# A nanobody against a Cytophagales HPt domain-containing protein

Target, the HPt domain-containing protein: MYQLISPQTIIQYFGDDDKEMLQEMVQIILDTNLNDLKHLHPHYEEKDFSSIKKKCHKAKPSMSYVGAVETRKLLEKIESDLENSRPTYEVLLEHIHIIDKELKHFLDNL

Starting nanobody: QVQLVESGGGLVQPGGSLRLSCAASGFHFRLYAMNWVRQPPGKGLEWVSGINPNGDETTYADSVEGRFTIIRDNDKKMVYLQMTSLKTEDTAVYYCAREKSLGGSGSFDDVSVEGQGTQVTVSS

Modelled complex:
Amino acid sequence: MYQLISPQTIIQYFGDDDKEMLQEMVQIILDTNLNDLKHLHPHYEEKDFSSIKKKCHKAKPSMSYVGAVETRKLLEKIESDLENSRPTYEVLLEHIHIIDKELKHFLDNL
Amino acid sequence: QVQLVESGGGLVQPGGSLRLSCAASGFHFRLYAMNWVRQPPGKGLEWVSGINPNGDETTYADSVEGRFTIIRDNDKKMVYLQMTSLKTEDTAVYYCAREKSLGGSGSFDDVSVEGQGTQVTVSS
């Protein structure tokens, strides 16, 4: 059972007939969006809210494509009040670790 | 090897129309947001338009919104830019570029120019 992502949504967007493509899609998300979002603490410490906003914004479409609607809501919340978003970011980090595992499980069951 | 081949440019009068094409090969085209960027004479690259992998979300620079339409055909691995109401300031070399994320973000982040581009000249 998937807690945060939706395999149905992934298949709706990308189809299920090219497993190598789905593997590449997951790898793009892991290497770009999830990697970026795991490392925002230095930006909070430097008060570099521009970088935080940019990386959250870039991740929103990827969260929609994998059906992670609750995670997308966290990204929107961070963007709406960057200066007070540190607690929301800690919740987002929990989501990011779960999504990492779920995307890998999705690939294992192709 | 990734290839992006632009075509369809030419000389056109102000108010005219052109359709640019971009043929893609060598990568999983359906995964990537695609963009048009342009380089006016003597200037740097300027983002024009973007389209998400499914083709159902499009973005445009303010200077072209309402005049340009980006379209993709995933079966043919093609991106198009339909240009209307062309102005002299639209004169540029136009490039298609793939975005290395799943978004059609409307920014230069992770966009690479890989083809030779196609020249659009808008002149009386």

The site was largely helical. The target presented a hydrophobic patch (F14, M21, M25, I28, I29, Y65), with acidic E24 and basic K54 and K58 nearby. Binder L31 and L102 lay against the patch, binder H28 and Y32 hydrogen-bonded to target E24, and binder D109 and D110 paired with the lysines. Numbering is sequential along each chain and follows no antibody scheme.

All structures and binding outcomes were computed, and none was checked by experiment.

## 1. N54→F

With N54→F, the predicted association with the target seemed to improve. The asparagine had touched only target Y13, whereas phenylalanine also reached F14 and Y65, suggesting that a ring suited this aromatic cluster. The variant became the parent sequence.

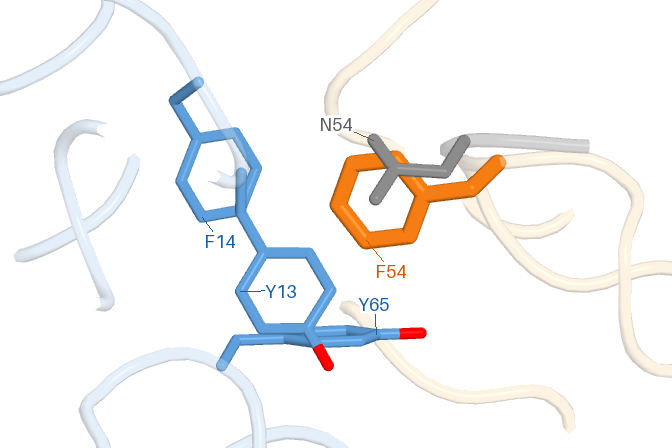
Binder N54→F, with the old side chain gray, the new one orange, and target Y13, F14 and Y65 blue. Only one of the repeated predictions is pictured each time, with dashes for its possible hydrogen bonds; only those that persist from model to model count as bonds in the text.

## 2. A33→G

The takeaway for A33→G was that predicted binding held steady. Neither residue made a lasting target contact, so the methyl group was apparently dispensable. The parent sequence was retained.

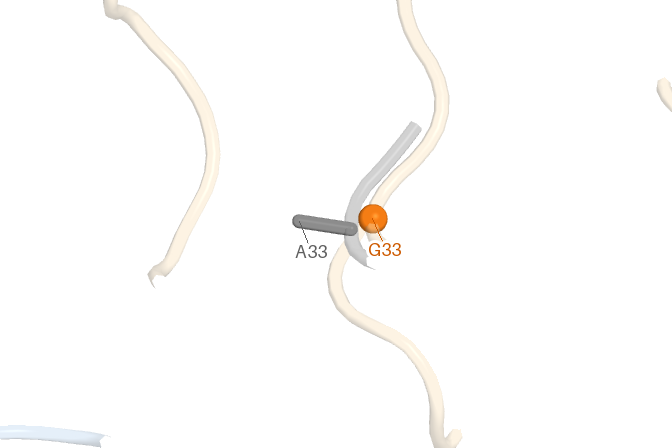
Binder A33→G, with no target residue near enough to draw.

## 3. S101→K, S107→Q, D110→K

The S101→K, S107→Q, D110→K variant lost much of its predicted affinity and was discarded. It could not be placed reliably on the target. Binder S101 had rested against target K58, and D110 had formed a salt bridge with it. Lysines there may have been repelled, although no substitution was tested alone.

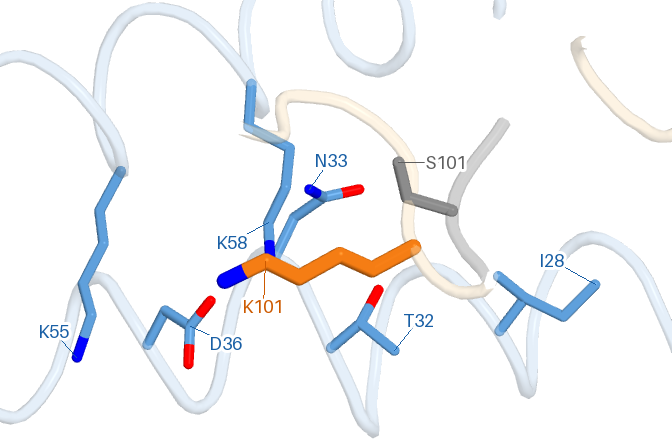
Binder S101→K, overlaid on the earlier pose, near target T32, D36 and K58.

## 4. S107→A

In this model, S107→A appeared to leave the nanobody no better or worse at binding. Serine had only grazed target K54, and alanine made no persistent contact, so little was probably at stake. The parent sequence kept serine.

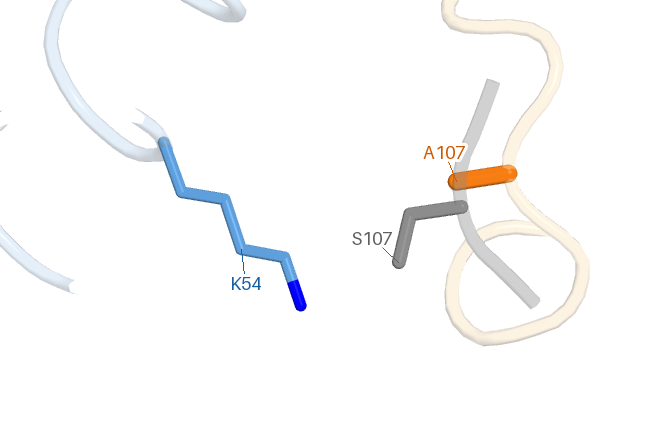
Binder S107→A beside target K54.

## 5. L102→Y

With L102→Y, the nanobody likely ranked below the parent sequence in predicted binding. Tyrosine kept target I28 and Y65 and reached S62, but gave up M25 and I29. Binder P53 also left target Y65, while binder S101 gained a hydrogen bond to target K58. The larger, more polar ring presumably fitted the patch less well, and leucine stayed.

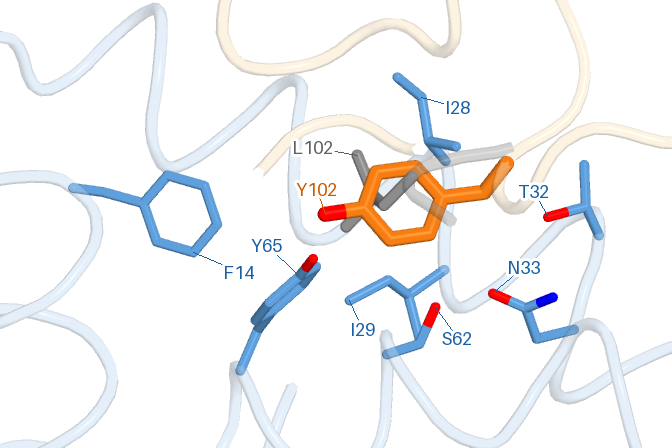
Binder L102→Y among target I28, I29, S62 and Y65.

## 6. L31→D, F54→V, S101→Y

Relative to the parent sequence, L31→D with F54→V and S101→Y was predicted to bind far worse. No dependable pose emerged, and the set was dropped. A charge facing target F14, M21, E24 and M25 was a plausible liability, as was losing the ring at binder position 54, but the effects could not be separated.

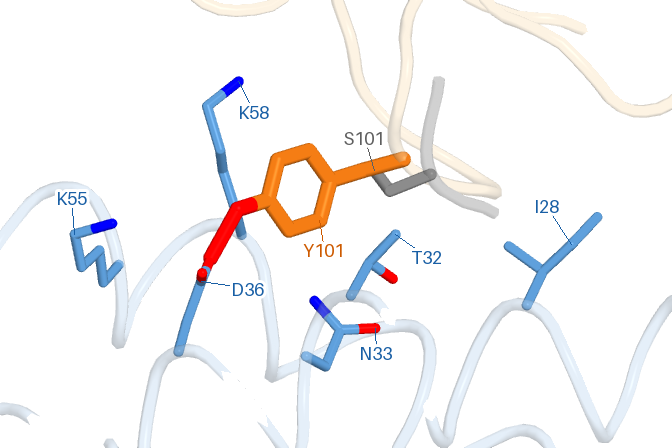
Binder S101→Y near target T32, N33 and K58.

## 7. L31→I, P53→T

With L31→I and P53→T, the modelled association seemed to improve. Isoleucine preserved leucine's contacts and added target I28, while threonine replaced proline's packing against target Y65 with a hydrogen bond. Either could have helped, and both entered the parent sequence.

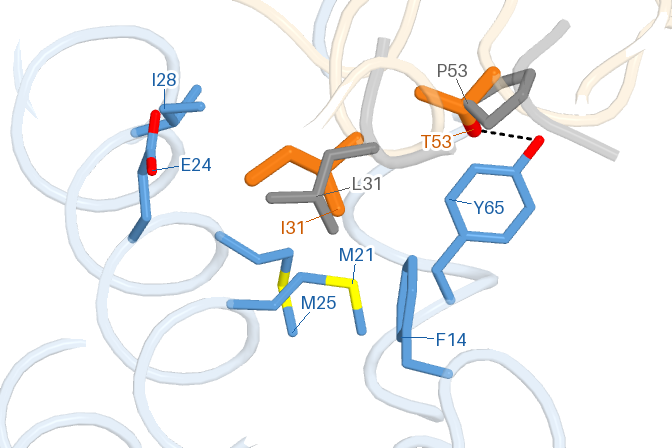
Binder L31→I and P53→T with target F14, M25, I28 and Y65.

## 8. H28→I, N52→M

For H28→I with N52→M, the takeaway was that predicted binding deteriorated. Isoleucine lay against target M21 and E24, and methionine against P61 and Y65, but the former hydrogen bonds to E24 and Y65 were gone. Binder R30 also lost its bond to the target F14 backbone. The new packing apparently failed to compensate, and neither substitution was kept.

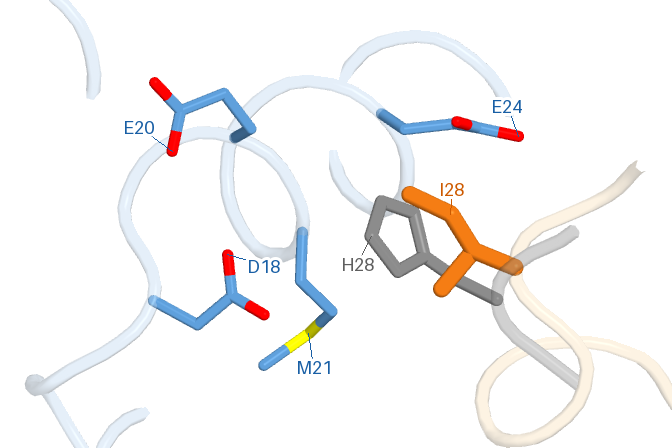
Binder H28→I beside target D18, E20, M21 and E24.

## 9. I31→Y, S101→Q, S105→W

The I31→Y, S101→Q, S105→W variant suffered a large loss of predicted affinity and was set aside. Binder I31 had nestled in the hydrophobic patch, with both serines against target K58. Larger side chains may have crowded these surfaces, but there was no trustworthy pose to confirm it.

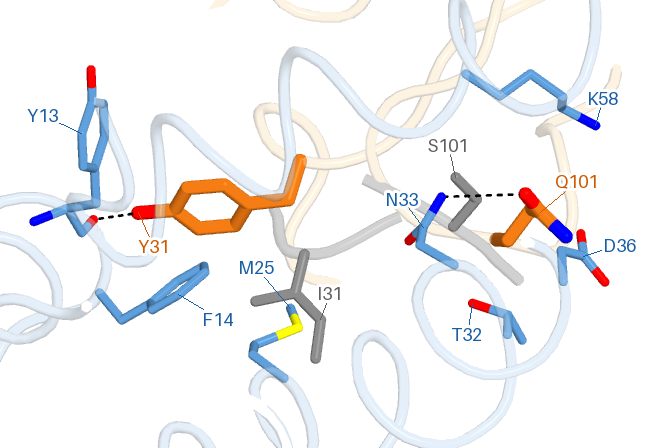
Binder I31→Y and S101→Q with target F14, M25, T32 and K58.

## 10. I31→D, T53→E, L102→F

In this model, I31→D, T53→E and L102→F appeared to leave the nanobody far worse at binding. Its placement became uncertain. Both aliphatic anchors in the patch had been replaced, along with a hydrogen-bond partner of target Y65. The cost of burying carboxylates may have contributed. The parent sequence stood.

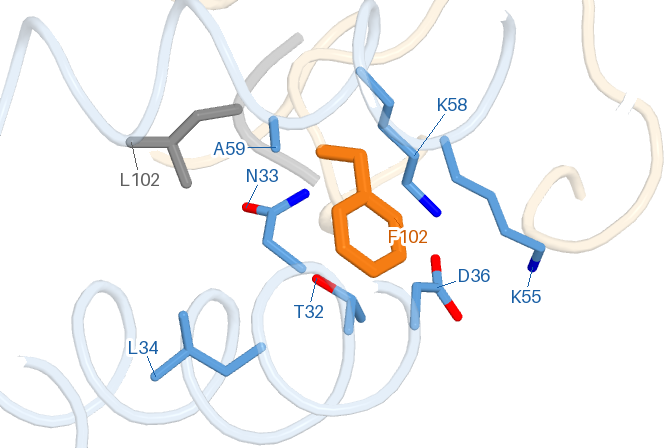
Binder L102→F, overlaid on the earlier pose, near target T32, N33 and K58.

## 11. F54→R

With F54→R, the nanobody likely fell below the parent sequence in predicted binding. Arginine touched only target Y13, as asparagine had, losing F14 and Y65. This supported the inference that the position needed to span the aromatic cluster, and phenylalanine remained.

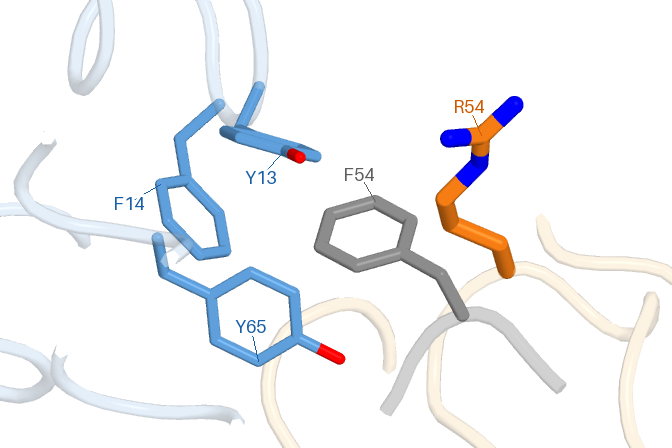
Binder F54→R beside target Y13, F14 and Y65.

## 12. T53→S, D56→T, G103→D

Relative to the parent sequence, T53→S with D56→T and G103→D probably bound worse in the model. Binder positions 52, 53 and 56 all lost hydrogen bonds to target Y65, a possible cause, although binder H28 gained packing against target E24. Aspartate, like glycine, only brushed target K58 and P61. None was adopted.

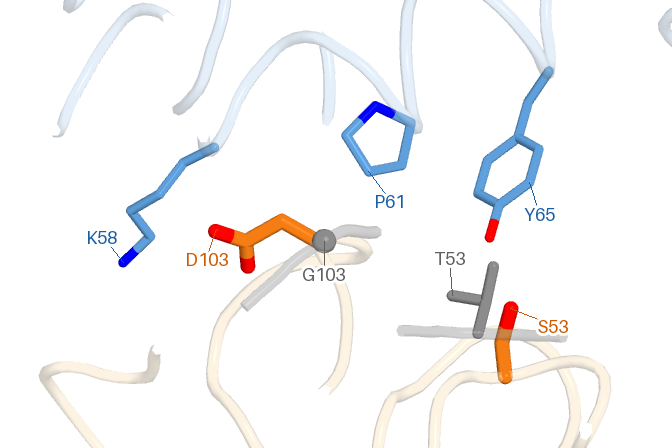
Binder G103→D and T53→S with target K58, P61 and Y65.

## 13. N52→V

With N52→V, the computed association seemed to improve. Valine traded a hydrogen bond to target Y65 for packing against P61, perhaps because a compact nonpolar group suited the proline ring. Methionine had also reached P61, but its effect had been confounded with H28→I. Valine joined the parent sequence.

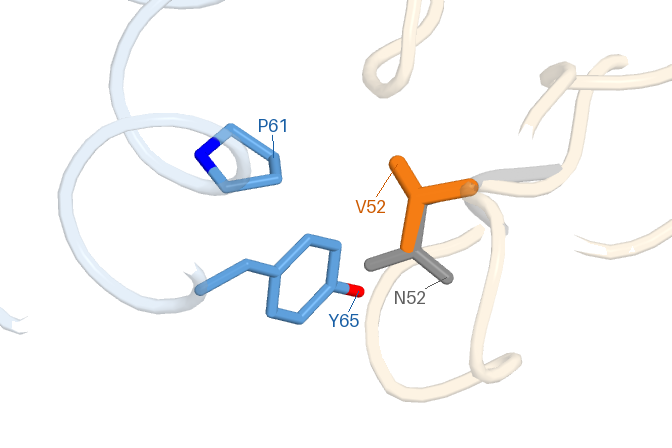
Binder N52→V beside target P61 and Y65.

## 14. I31→G, F54→L, D56→M

The takeaway for I31→G, F54→L and D56→M was that predicted binding deteriorated sharply. Glycine retained only a glancing contact with target M25. Leucine and methionine touched only target Y13, and both positions lost hydrogen bonds to Y65. Binder K100 and L102 also parted from target I28 and M25, respectively. This widespread loosening probably explained the result, and the variant was dropped.

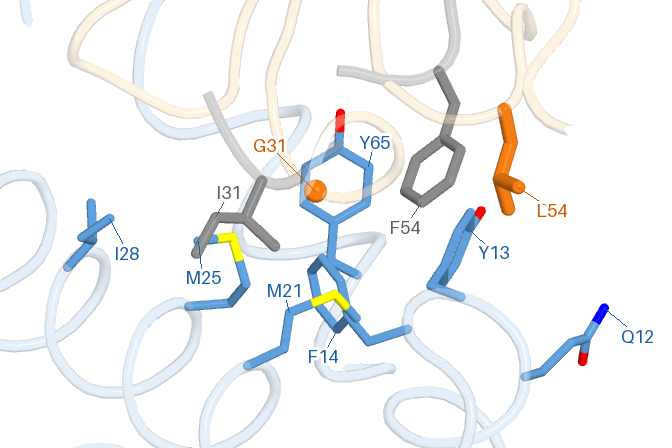
Binder I31→G and F54→L with target Y13, F14, M25 and Y65.

## 15. H28→Y, T53→V, K100→N

The H28→Y, T53→V, K100→N variant gained predicted affinity. Tyrosine exchanged histidine's hydrogen bond to target E24 for one to D18, and spread across D18, E20, M21 and E24. Valine rested against target Y65, as threonine by then had, while asparagine only skimmed target I28, where lysine had packed. Binder F54 lost its backbone bond to target Y65. Tyrosine's broader contact may have helped, but it was not isolated. All three were carried forward.

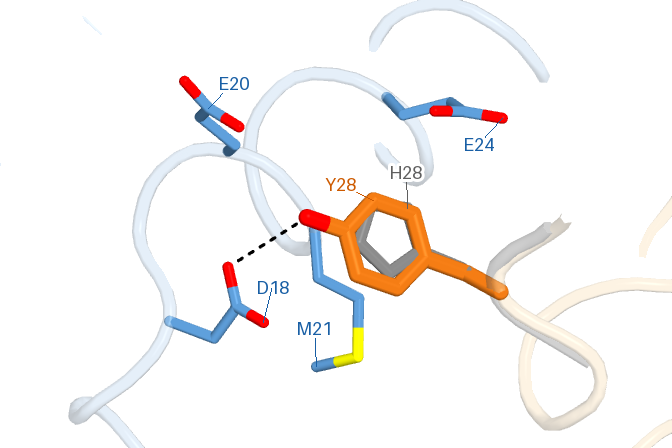
Binder H28→Y beside target D18, E20, M21 and E24.

## 16. I31→L, V53→L, F54→M

In this model, I31→L, V53→L and F54→M appeared to leave the nanobody far worse at binding. Binder position 31 kept its partners, and contact with target F14 passed from position 54 to 53. Binder V52 lost target P61, and binder D56 its hydrogen bond to target Y65. Shape therefore seemed to matter beyond hydrophobicity alone. The parent sequence was retained.

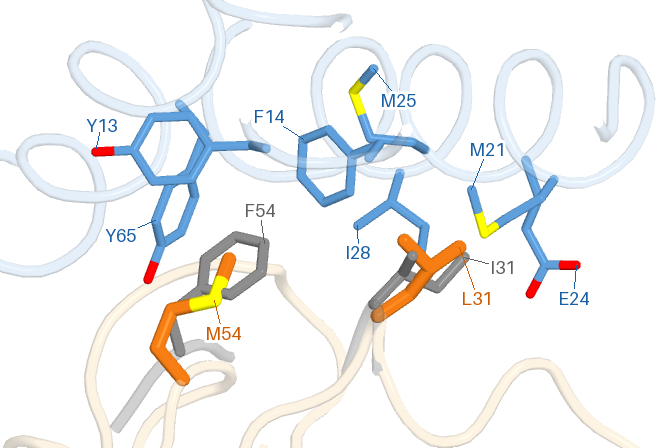
Binder I31→L and F54→M with target Y13, F14, M25 and Y65.

## The final design and what the target favored

The best design was variant 15, carrying H28→Y, L31→I, N52→V, P53→V, N54→F and K100→N. It was predicted to bind far better than the starting nanobody, through a confidently modelled interface.

Final sequence: QVQLVESGGGLVQPGGSLRLSCAASGFYFRIYAMNWVRQPPGKGLEWVSGIVVFGDETTYADSVEGRFTIIRDNDKKMVYLQMTSLKTEDTAVYYCARENSLGGSGSFDDVSVEGQGTQVTVSS

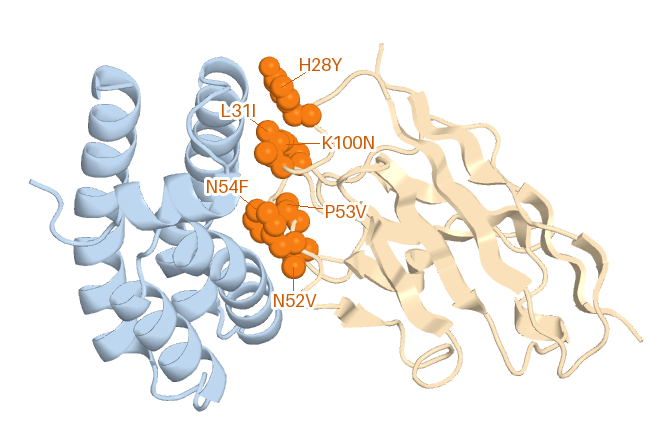
The final complex, with the target pale blue, the binder pale orange, and side chains differing from the start as orange spheres.

The predictions favored aliphatic anchors, binder I31 and L102, in the hydrophobic patch, and an aromatic F54 across target Y13, F14 and Y65. Compact valines at binder positions 52 and 53 met target P61 and Y65. Polar contacts surrounded this core: binder Y28, Y32 and D56 hydrogen-bonded to target D18, E24 and Y65, respectively, binder R30 held the target backbone at Y13 and F14, and binder D109 and D110 paired with target K54 and K58.

The predictions disfavored tyrosine at binder position 102 and arginine at 54. Less certainly, because the substitutions came in groups, they argued against aspartate, glycine or tyrosine at 31, nonaromatic hydrophobic residues at 54, and positive charge facing the target's lysines.